# Designing a minibinder for a putative zinc protease domain

An exposed strand edge offers backbone hydrogen bonds, but a binder must also suit the side chains around it. On this target, a putative ATP-dependent zinc protease domain-containing protein from Desulfuromonadia, those include nonpolar groups that favor burial and carboxylates that are costly to remove from water. All structures and effects described here come from computational prediction, not measurement.

Target sequence: MKKNKNSLLVDVGWCEWVSFPALKIPAIEAEIINEARQSILYIFDYSTFKEGEDLMISFGVHPIQKTDEVEVYSVVPVTTRRLLNIPDGGREWCYVIETEMRIGSMKKNIELTLVKHDSTLFRLQLAPKTIKSLVRLNPQKSYLTGQILNNYIPSIACNEV

Starting binder: MSAARRRRTRAIFRAMRDGRLVYLRVSGETVVQDRRDASPDPSPEWVALFAAALARIERELRR

Here is the predicted structure of the unmutated complex.
């Protein structure tokens, strides 16, 4: 158990709003799951294609909970594939990407495993190891980094006039 | 009824799969960005459409 409370860490609850600027996702709710070994972004559709020698993935996300009326389609390079246990009891090869995540005032490049499964409440699930260098987790609280309705224009967008 | 709209939608999706466009869709309204031309950040129009949808949905879910 780590006892070193560094004032540089961001306090987070068991769920938080985050953003993925390069994925064009201004806000999405994340659930932080202590037992998770990978951070997962649940997607509803994808296809792959080559750009030169690079493998690219085009995928769709429903970033707002309890609705599918908002769709964001993004394109990024594939980093690797990973074999995952899926909820239906089988195993599936899933594509892995790297992208910048922003949470509160912090940002970090993270890995996301893309899993096609569109029935989860939280479409983004973060493993502790993905964020442990940035955050101090308080499982008794939520949305410690802010309520998104008042902050849905992230500071990264205001570098444009 | 709108075969032209379905054709247009498929064309946007194909362009996205070819790596040229990314898009945000809200109840049939669509904002696109060319992946190669755009800043890595979403455009102001993209953010505005997203924020409006989020505000509406939050209002619909209030208790």
């Amino acid at each position: 158990m780590k006892k070193n409370k560094n004032s540089l860490l961001v306090d987070v609850g068991w769920c938080e709003w985050v953003s993925f600027p390069a994925l064009k996702i201004p806000a999405i709710e994340a659930e932080i799951i202590n037992e998770a070994r990978q951070s997962i972004l649940y997607i509803f559709d994808y296809s792959t294609f080559k750009e030169g020698e690079d493998l690219m993935i085009s995928f769709g996300v429903h970033p707002i909970q309890k609705t599918d009326e908002v769709e964001v389609y993004s394109v990024v390079p594939v980093t690797t594939r990973r074999l995952l246990n899926i909820p239906d009891g089988g195993r599936e090869w899933c594509y892995v990407i790297e992208t910048e995540m922003r949470i509160g005032s912090m940002k970090k490049n993270i890995e996301l495993t893309l899993v096609k499964h569109d029935s989860t409440l939280f479409r983004l699930q973060l493993a502790p190891k993905t964020i442990k260098s940035l955050v101090r987790l308080n499982p008794q609280k939520s949305y410690l980094t802010g309520q998104i309705l008042n902050n849905y224009i992230p500071s990264i967008a205001c570098n444009e006039v | 009824m709108s075969a032209a709209r379905r054709r247009r939608t498929r064309a946007i999706f194909r362009a996205m799969r070819d790596g040229r466009l990314v898009y945000l869709r809200v109840s049939g309204e669509t904002v696109v960005q060319d992946r190669r031309d755009a800043s890595p950040d979403p455009s102001p129009e993209w953010v505005a459409l997203f924020a409006a949808a989020l505000a509406r949905i939050e209002r619909e879910l209030r208790r």

The binder's first strand pairs with target Glu71 and Tyr73. Its first helix also covers Tyr73, a loop passes target Lys24, and its second helix lies against target Pro26, Pro63 and Ile64. Each round makes swaps in the working design, the best binder so far, and is judged against it.

## The strand edge and its flanks

Round 1, Gly19Asn/Ser27Arg/Leu54Phe, is computed to be unfavorable. Binder Asn19 gains a hydrogen bond to target Lys24, Arg27 forms a salt bridge with target Glu69, and Phe54 retains leucine's partners. However, the binder shifts and its strand loses packing against target Val70, Ser74 and Val75, which may outweigh the gains.

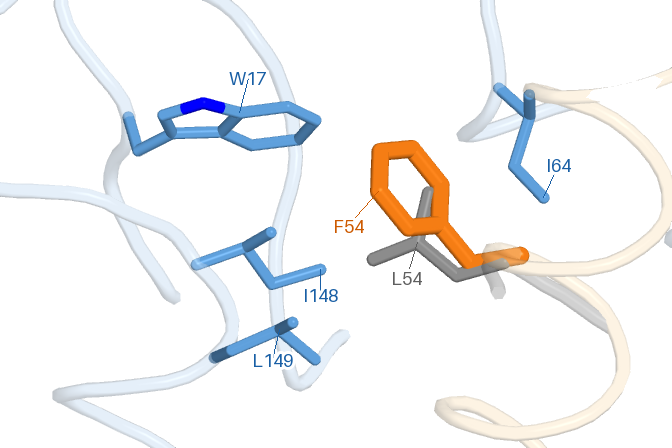
Leu54Phe near target Trp17 and Ile64, with the old side chain gray, the new one orange and target residues blue. Each close-up shows one of several predicted models, with close polar atoms joined by dashes; the discussion ignores those that don't recur across predictions.

In round 2, Ile12Ala/Glu58Arg is computed to be strongly favorable and becomes the working design. Binder Ala12 rests against target Tyr73, where isoleucine made no lasting contact, while Arg58 only grazes target Trp17 and Ile156. Binder Arg8 also gains a salt bridge to target Glu71, and Thr9 a hydrogen bond to target Tyr73. Smaller alanine may let the helix settle closer, though neither swap is tested alone.

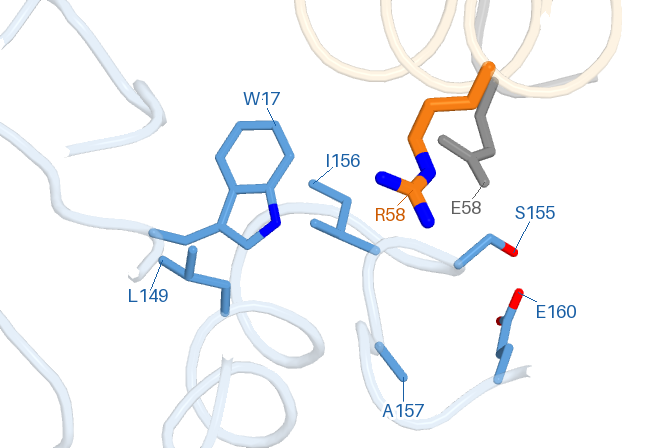
Glu58Arg near target Trp17, Ile156 and Glu160.

Round 3 brings Tyr23Gln/Pro40Lys, which is computed to be favorable and is carried forward. Binder Gln23 preserves the backbone pairing with target Tyr73. Lys40 keeps proline's hydrogen bond to target Lys24, adding contact with target Ala22 and a salt bridge to Glu100, plausibly enough to offset repulsion from target Arg102.

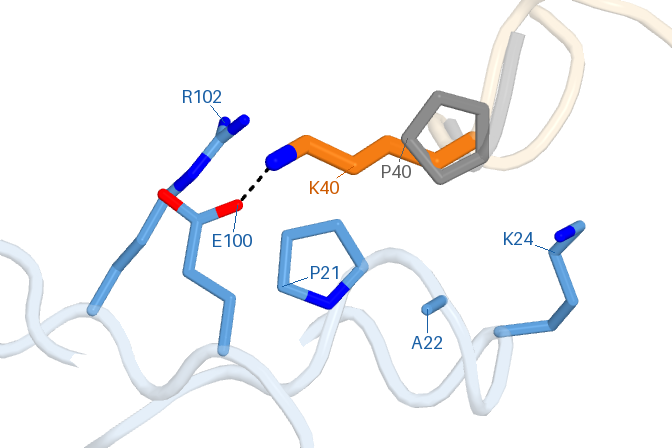
Pro40Lys among target Ala22, Lys24, Glu100 and Arg102.

Leu54Phe/Arg56Gln, in round 4, is computed to be unfavorable. The larger ring reaches target Ile156, but neutral glutamine gives up arginine's salt bridge to target Glu69. Extra nonpolar contact may not repay the lost charge pair.

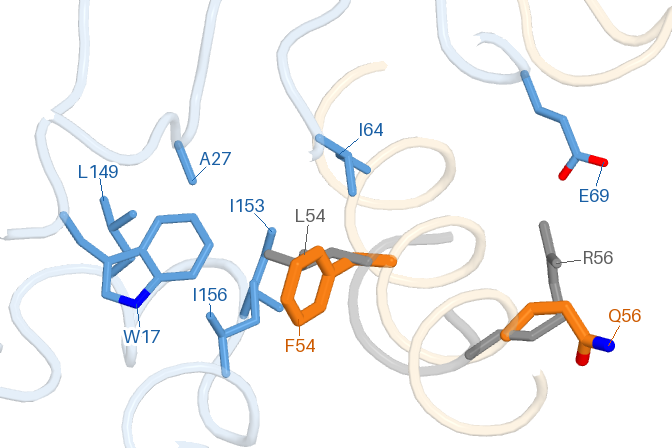
Leu54Phe/Arg56Gln with target Trp17, Ile64, Glu69 and Ile156.

For round 5, the effect of Val22Met/Gln33Trp is computed to be unfavorable. Methionine adds contact with target Val75, and tryptophan lies against target Lys24 as glutamine did. Binder Pro42 loses target Pro21, but the contacts offer no clear explanation.

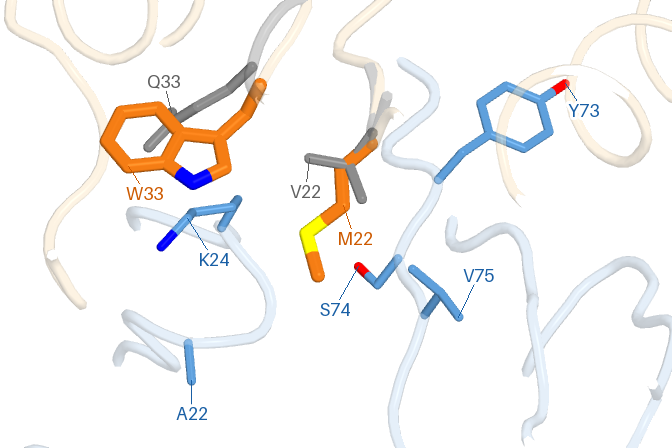
Val22Met/Gln33Trp near target Lys24, Ser74 and Val75.

## The surface around target Lys24 and Pro26

Round 6, Ala48Met/Phe50Asn, is computed to be strongly unfavorable. Binder Phe50 ordinarily sits among target Pro26, Ala27, Pro63, Ile64 and Val70, whereas Ala48 has no regular partner. Small, polar asparagine probably suits that nonpolar patch poorly, but the variant cannot be placed reliably, so its contacts are unknown.

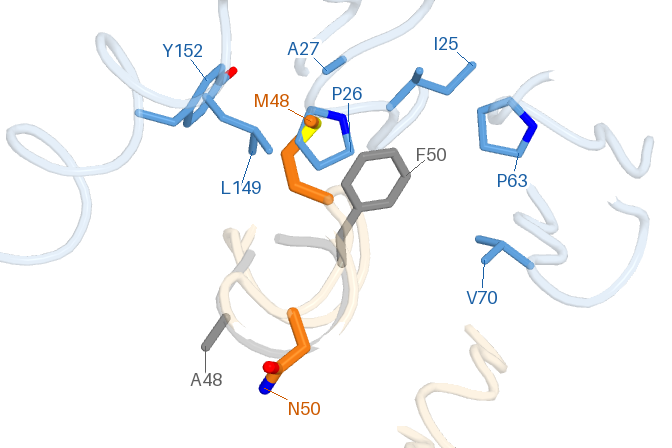
Ala48Met/Phe50Asn overlaid on the working design's pose, near target Pro26, Pro63 and Val70.

In round 7, Arg25Phe/Lys40Pro/Pro42Ser is also computed to be strongly unfavorable. Binder Phe25 touches target Val70 but lacks arginine's backbone hydrogen bond to target Glu71. Both new loop residues merely brush target Pro21 and Lys24, suggesting that strand and loop loosen together.

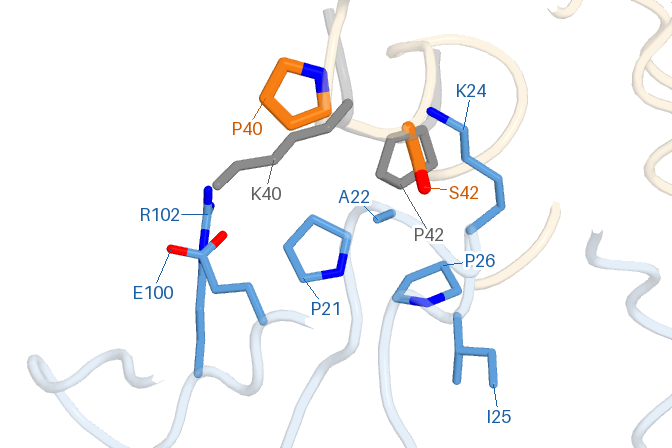
Lys40Pro/Pro42Ser beside target Pro21, Ala22 and Lys24.

Round 8 tries Gln23Tyr/Lys40Ala, and the pair is computed to be unfavorable. Backbone hydrogen bonds survive at both positions, but alanine loses lysine's contacts with target Ala22 and Glu100. Either that loss or the restored tyrosine could be responsible.

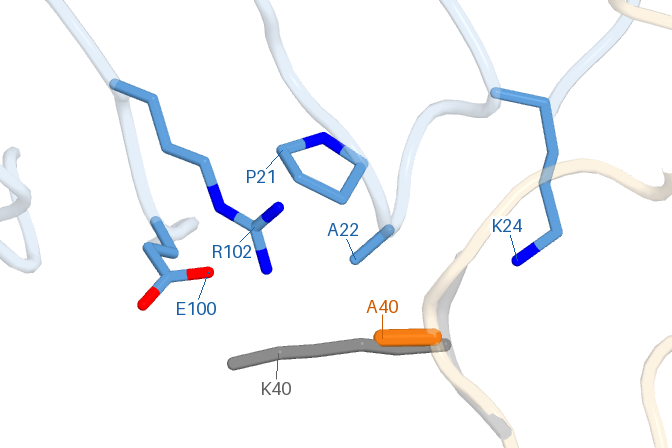
Lys40Ala near target Ala22, Lys24 and Glu100.

## The helices and their acidic neighbors

Met16Glu/Leu24Phe is computed to be strongly unfavorable in round 9. Binder Met16 spans target Ser58, Tyr73, Ser74 and Val75; glutamate hydrogen-bonds to Ser58 but packs only against Tyr73. Partly burying a carboxylate may cost more than binder Phe24 gains by reaching target Val72.

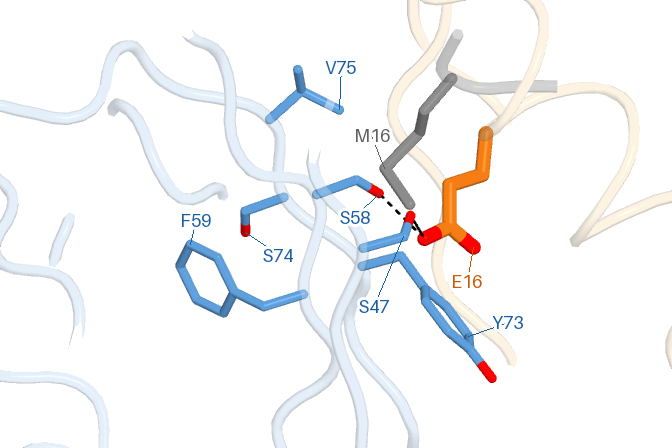
Met16Glu beside target Ser58, Tyr73 and Val75.

Round 10, Met16Thr/Ser27Asn/Arg35Gln, is computed to be unfavorable. Of methionine's partners, the shorter threonine keeps only target Tyr73. Binder Asn27 maintains hydrogen bonding to target Glu69, while Gln35 loses the salt bridge to target Glu51. Reduced packing and lost charge could both contribute.

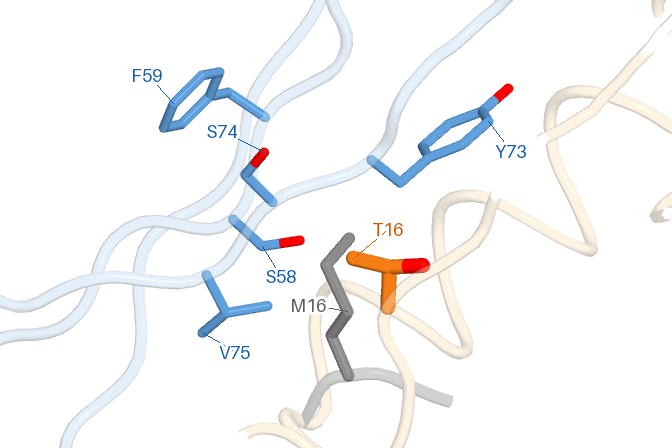
Met16Thr with target Ser58, Tyr73, Ser74 and Val75.

With Ala12Asp/Leu24Glu/Arg63Leu, round 11 is computed to be strongly unfavorable. Binder Asp12 loses alanine's contact with target Tyr73, Glu24 finds no partner, and Leu63 only skims target Lys66. The binder shifts, perhaps because its new carboxylates are poorly tolerated near an already acidic strand.

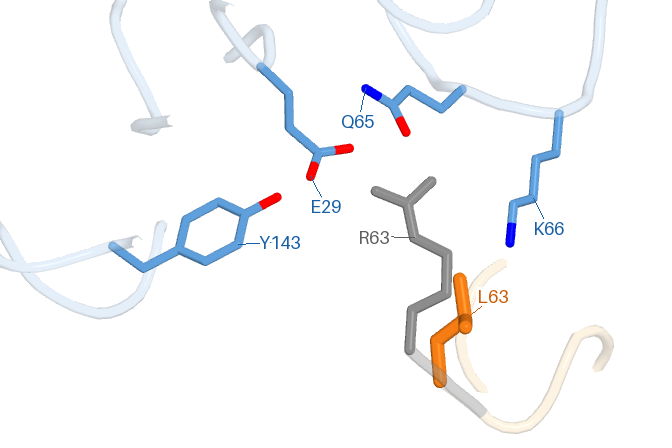
Arg63Leu near target Gln65 and Lys66.

Round 12 combines Arg17Met/Leu54Phe and is computed to be strongly unfavorable. Methionine loses arginine's contact with target Phe49, while phenylalanine adds target Leu149. Binder Phe54 has now appeared in several setbacks, always with other swaps, so its own cost remains uncertain.

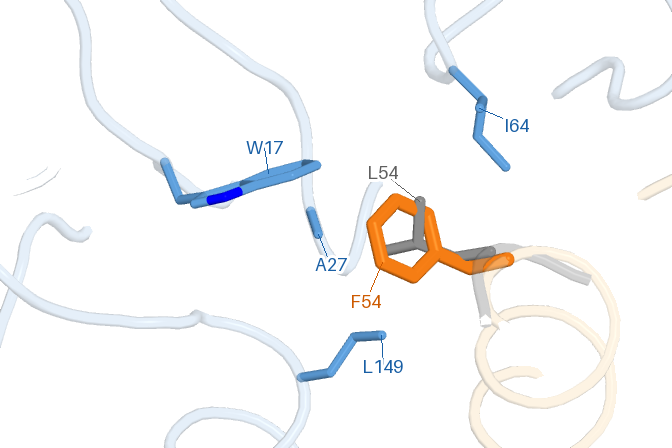
Leu54Phe among target Trp17, Ile64 and Leu149.

Arg8Glu/Arg56Lys, in round 13, is computed to be about neutral and is not adopted. Binder Lys56 preserves the salt bridge to target Glu69. Glu8 loses the one to target Glu71, but binder Arg25 takes up that pairing, possibly compensating.

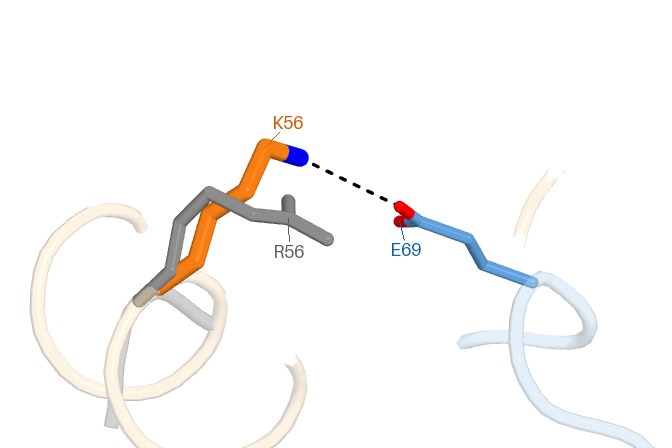
Arg56Lys beside target Glu69.

In round 14, Thr9Val/Lys40Ala is computed to make little difference, so the working design stands. Valine trades threonine's contacts with target Asp45 and Tyr73 for target Phe44, and alanine again forgoes target Glu100. That salt bridge therefore looks dispensable, casting some suspicion on binder Tyr23 in round 8.

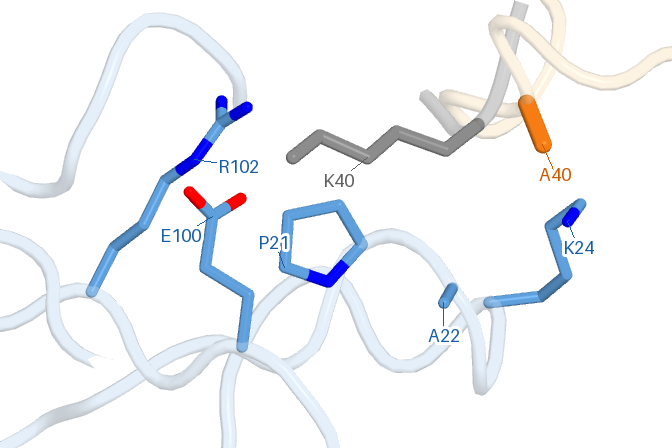
Lys40Ala with target Lys24, Glu100 and Arg102.

Round 15, Thr9Val/Arg35Ala/Glu60Arg, is computed to be favorable, and all its swaps join the working design. Binder Val9 and Ala35 retain only glancing contacts, but binder Arg20 replaces Arg35 as the partner of target Glu51. Arg60 forms a new salt bridge to target Glu69. Reversing an unpaired negative charge beside that acid is a plausible, though unisolated, source of the gain.

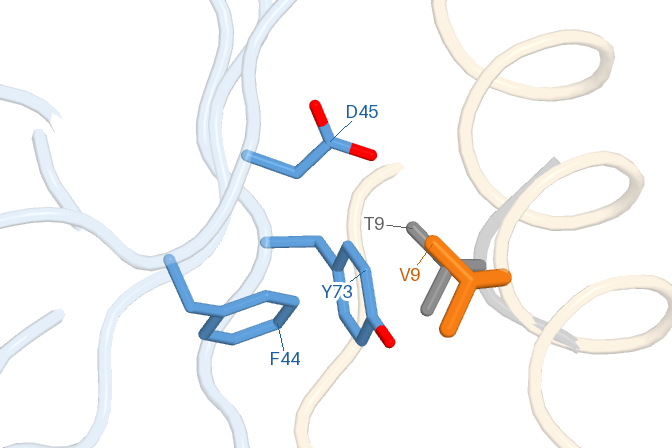
Thr9Val near target Phe44, Asp45 and Tyr73.

## The nonpolar faces of the helices

In round 16, Phe13Val/Phe50Leu is computed to be strongly unfavorable. Binder Phe13 normally covers a patch including target Tyr46, Phe59 and Tyr73, while Phe50 covers the one around target Pro63. No dependable arrangement emerges for the variant. Both replacements are nonpolar, suggesting that size or ring shape matters at one or both positions.

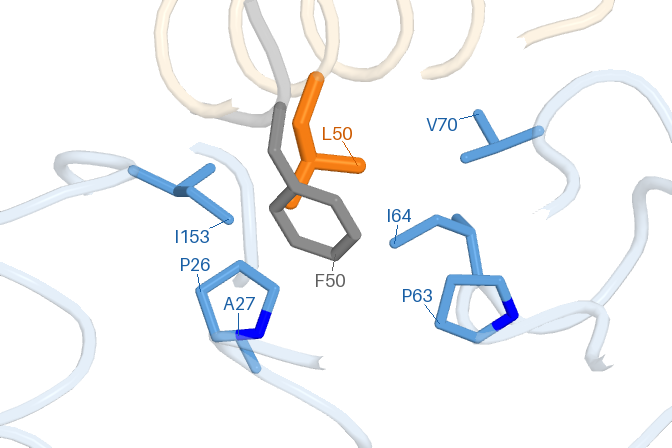
Phe50Leu among target Pro26, Pro63, Ile64 and Val70.

Round 17 tests Met16Gln/Leu24Phe, which is computed to be strongly unfavorable. Glutamine exchanges much of methionine's packing for hydrogen bonds to target Ser58 and the backbone of target Tyr73 and Ser74. Binder Phe24 hardly engages. Glutamate, threonine and glutamine all reduce packing at position 16, a likely shared cost, although other swaps accompany each.

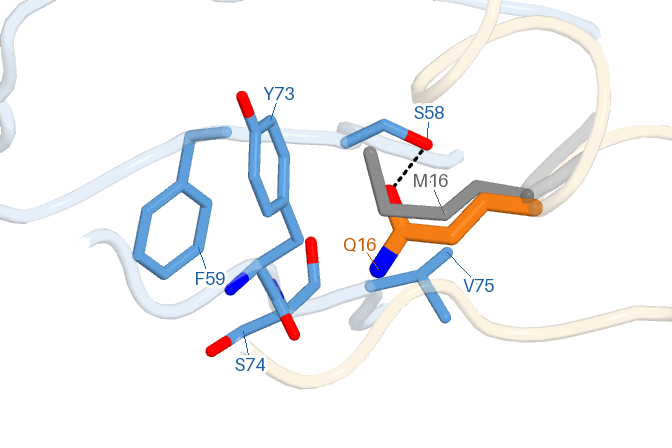
Met16Gln beside target Ser58, Tyr73 and Ser74.

Arg17Tyr/Ala48Tyr/Phe50Met is computed to be strongly unfavorable in round 18. Binder Tyr17 still meets target Phe49, and Tyr48 gains target Ile156. Met50, however, loses target Ala27 and Val70, consistent with a flexible chain covering this patch less fully than a ring.

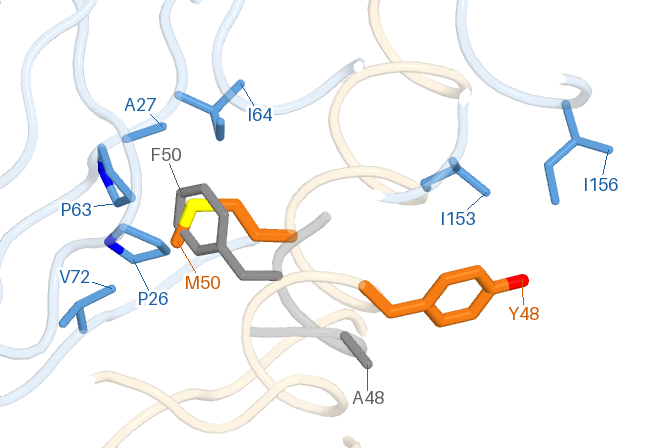
Ala48Tyr/Phe50Met near target Pro26, Pro63, Ile64 and Ile156.

For round 19, Arg17Leu/Ala48Lys is computed to be strongly unfavorable. Neither new side chain holds a contact, so arginine's packing against target Phe49 disappears. Binder Ala12 also loses target Tyr73 and Phe13 loses target Asp45, suggesting a less well seated first helix.

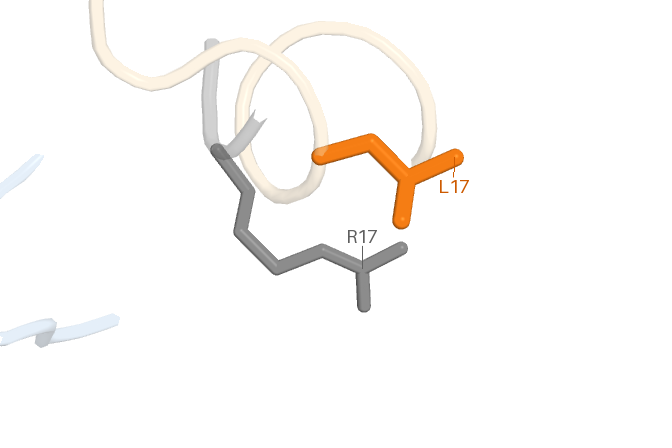
Arg17Leu, with the old binder overlaid on the new pose and no target residue close enough to draw.

## What the target asks of a binder

The best design comes from round 15. It carries Thr9Val/Ile12Ala/Tyr23Gln/Arg35Ala/Pro40Lys/Glu58Arg/Glu60Arg, a combination computed to be strongly favorable relative to the start, and its interface is predicted with confidence.

Final binder: MSAARRRRVRAAFRAMRDGRLVQLRVSGETVVQDARDASKDPSPEWVALFAAALARIRRRLRR

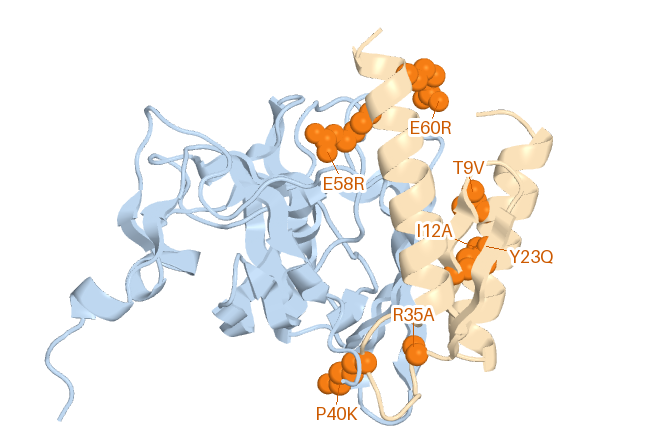
The final complex, with the target pale blue, the binder pale orange and side chains that differ from the start as orange spheres.

The predictions favor a paired strand flanked by closely fitted helices. Binder positions 23, 25 and 27 supply backbone hydrogen bonds to target Tyr73, Glu71 and Glu69. On the first helix, the favored set is small Ala12, aromatic Phe13 and nonpolar Met16 around target Tyr73, with Arg17 against target Phe49. On the second, it is aromatic Phe50 between target Pro26 and Val70, with Leu54 against target Trp17 and Ile64.

Around this core, the predictions favor positive side chains facing the target's acids: binder positions 56 and 60 toward Glu69, 5 and 8 toward Glu71, and 20 toward Glu51. Some individual salt bridges appear replaceable. The binder's loop at positions 40 to 42 is best kept close to target Lys24.

The predictions disfavor variants with smaller residues replacing the binder's core phenylalanines, polar residues at 16, acids at 12 and 24, or phenylalanine at 24 or 54. Because swaps always come in groups, these preferences remain inferences. Across the rounds, an added hydrogen bond or peripheral contact rarely appears to repay lost core packing.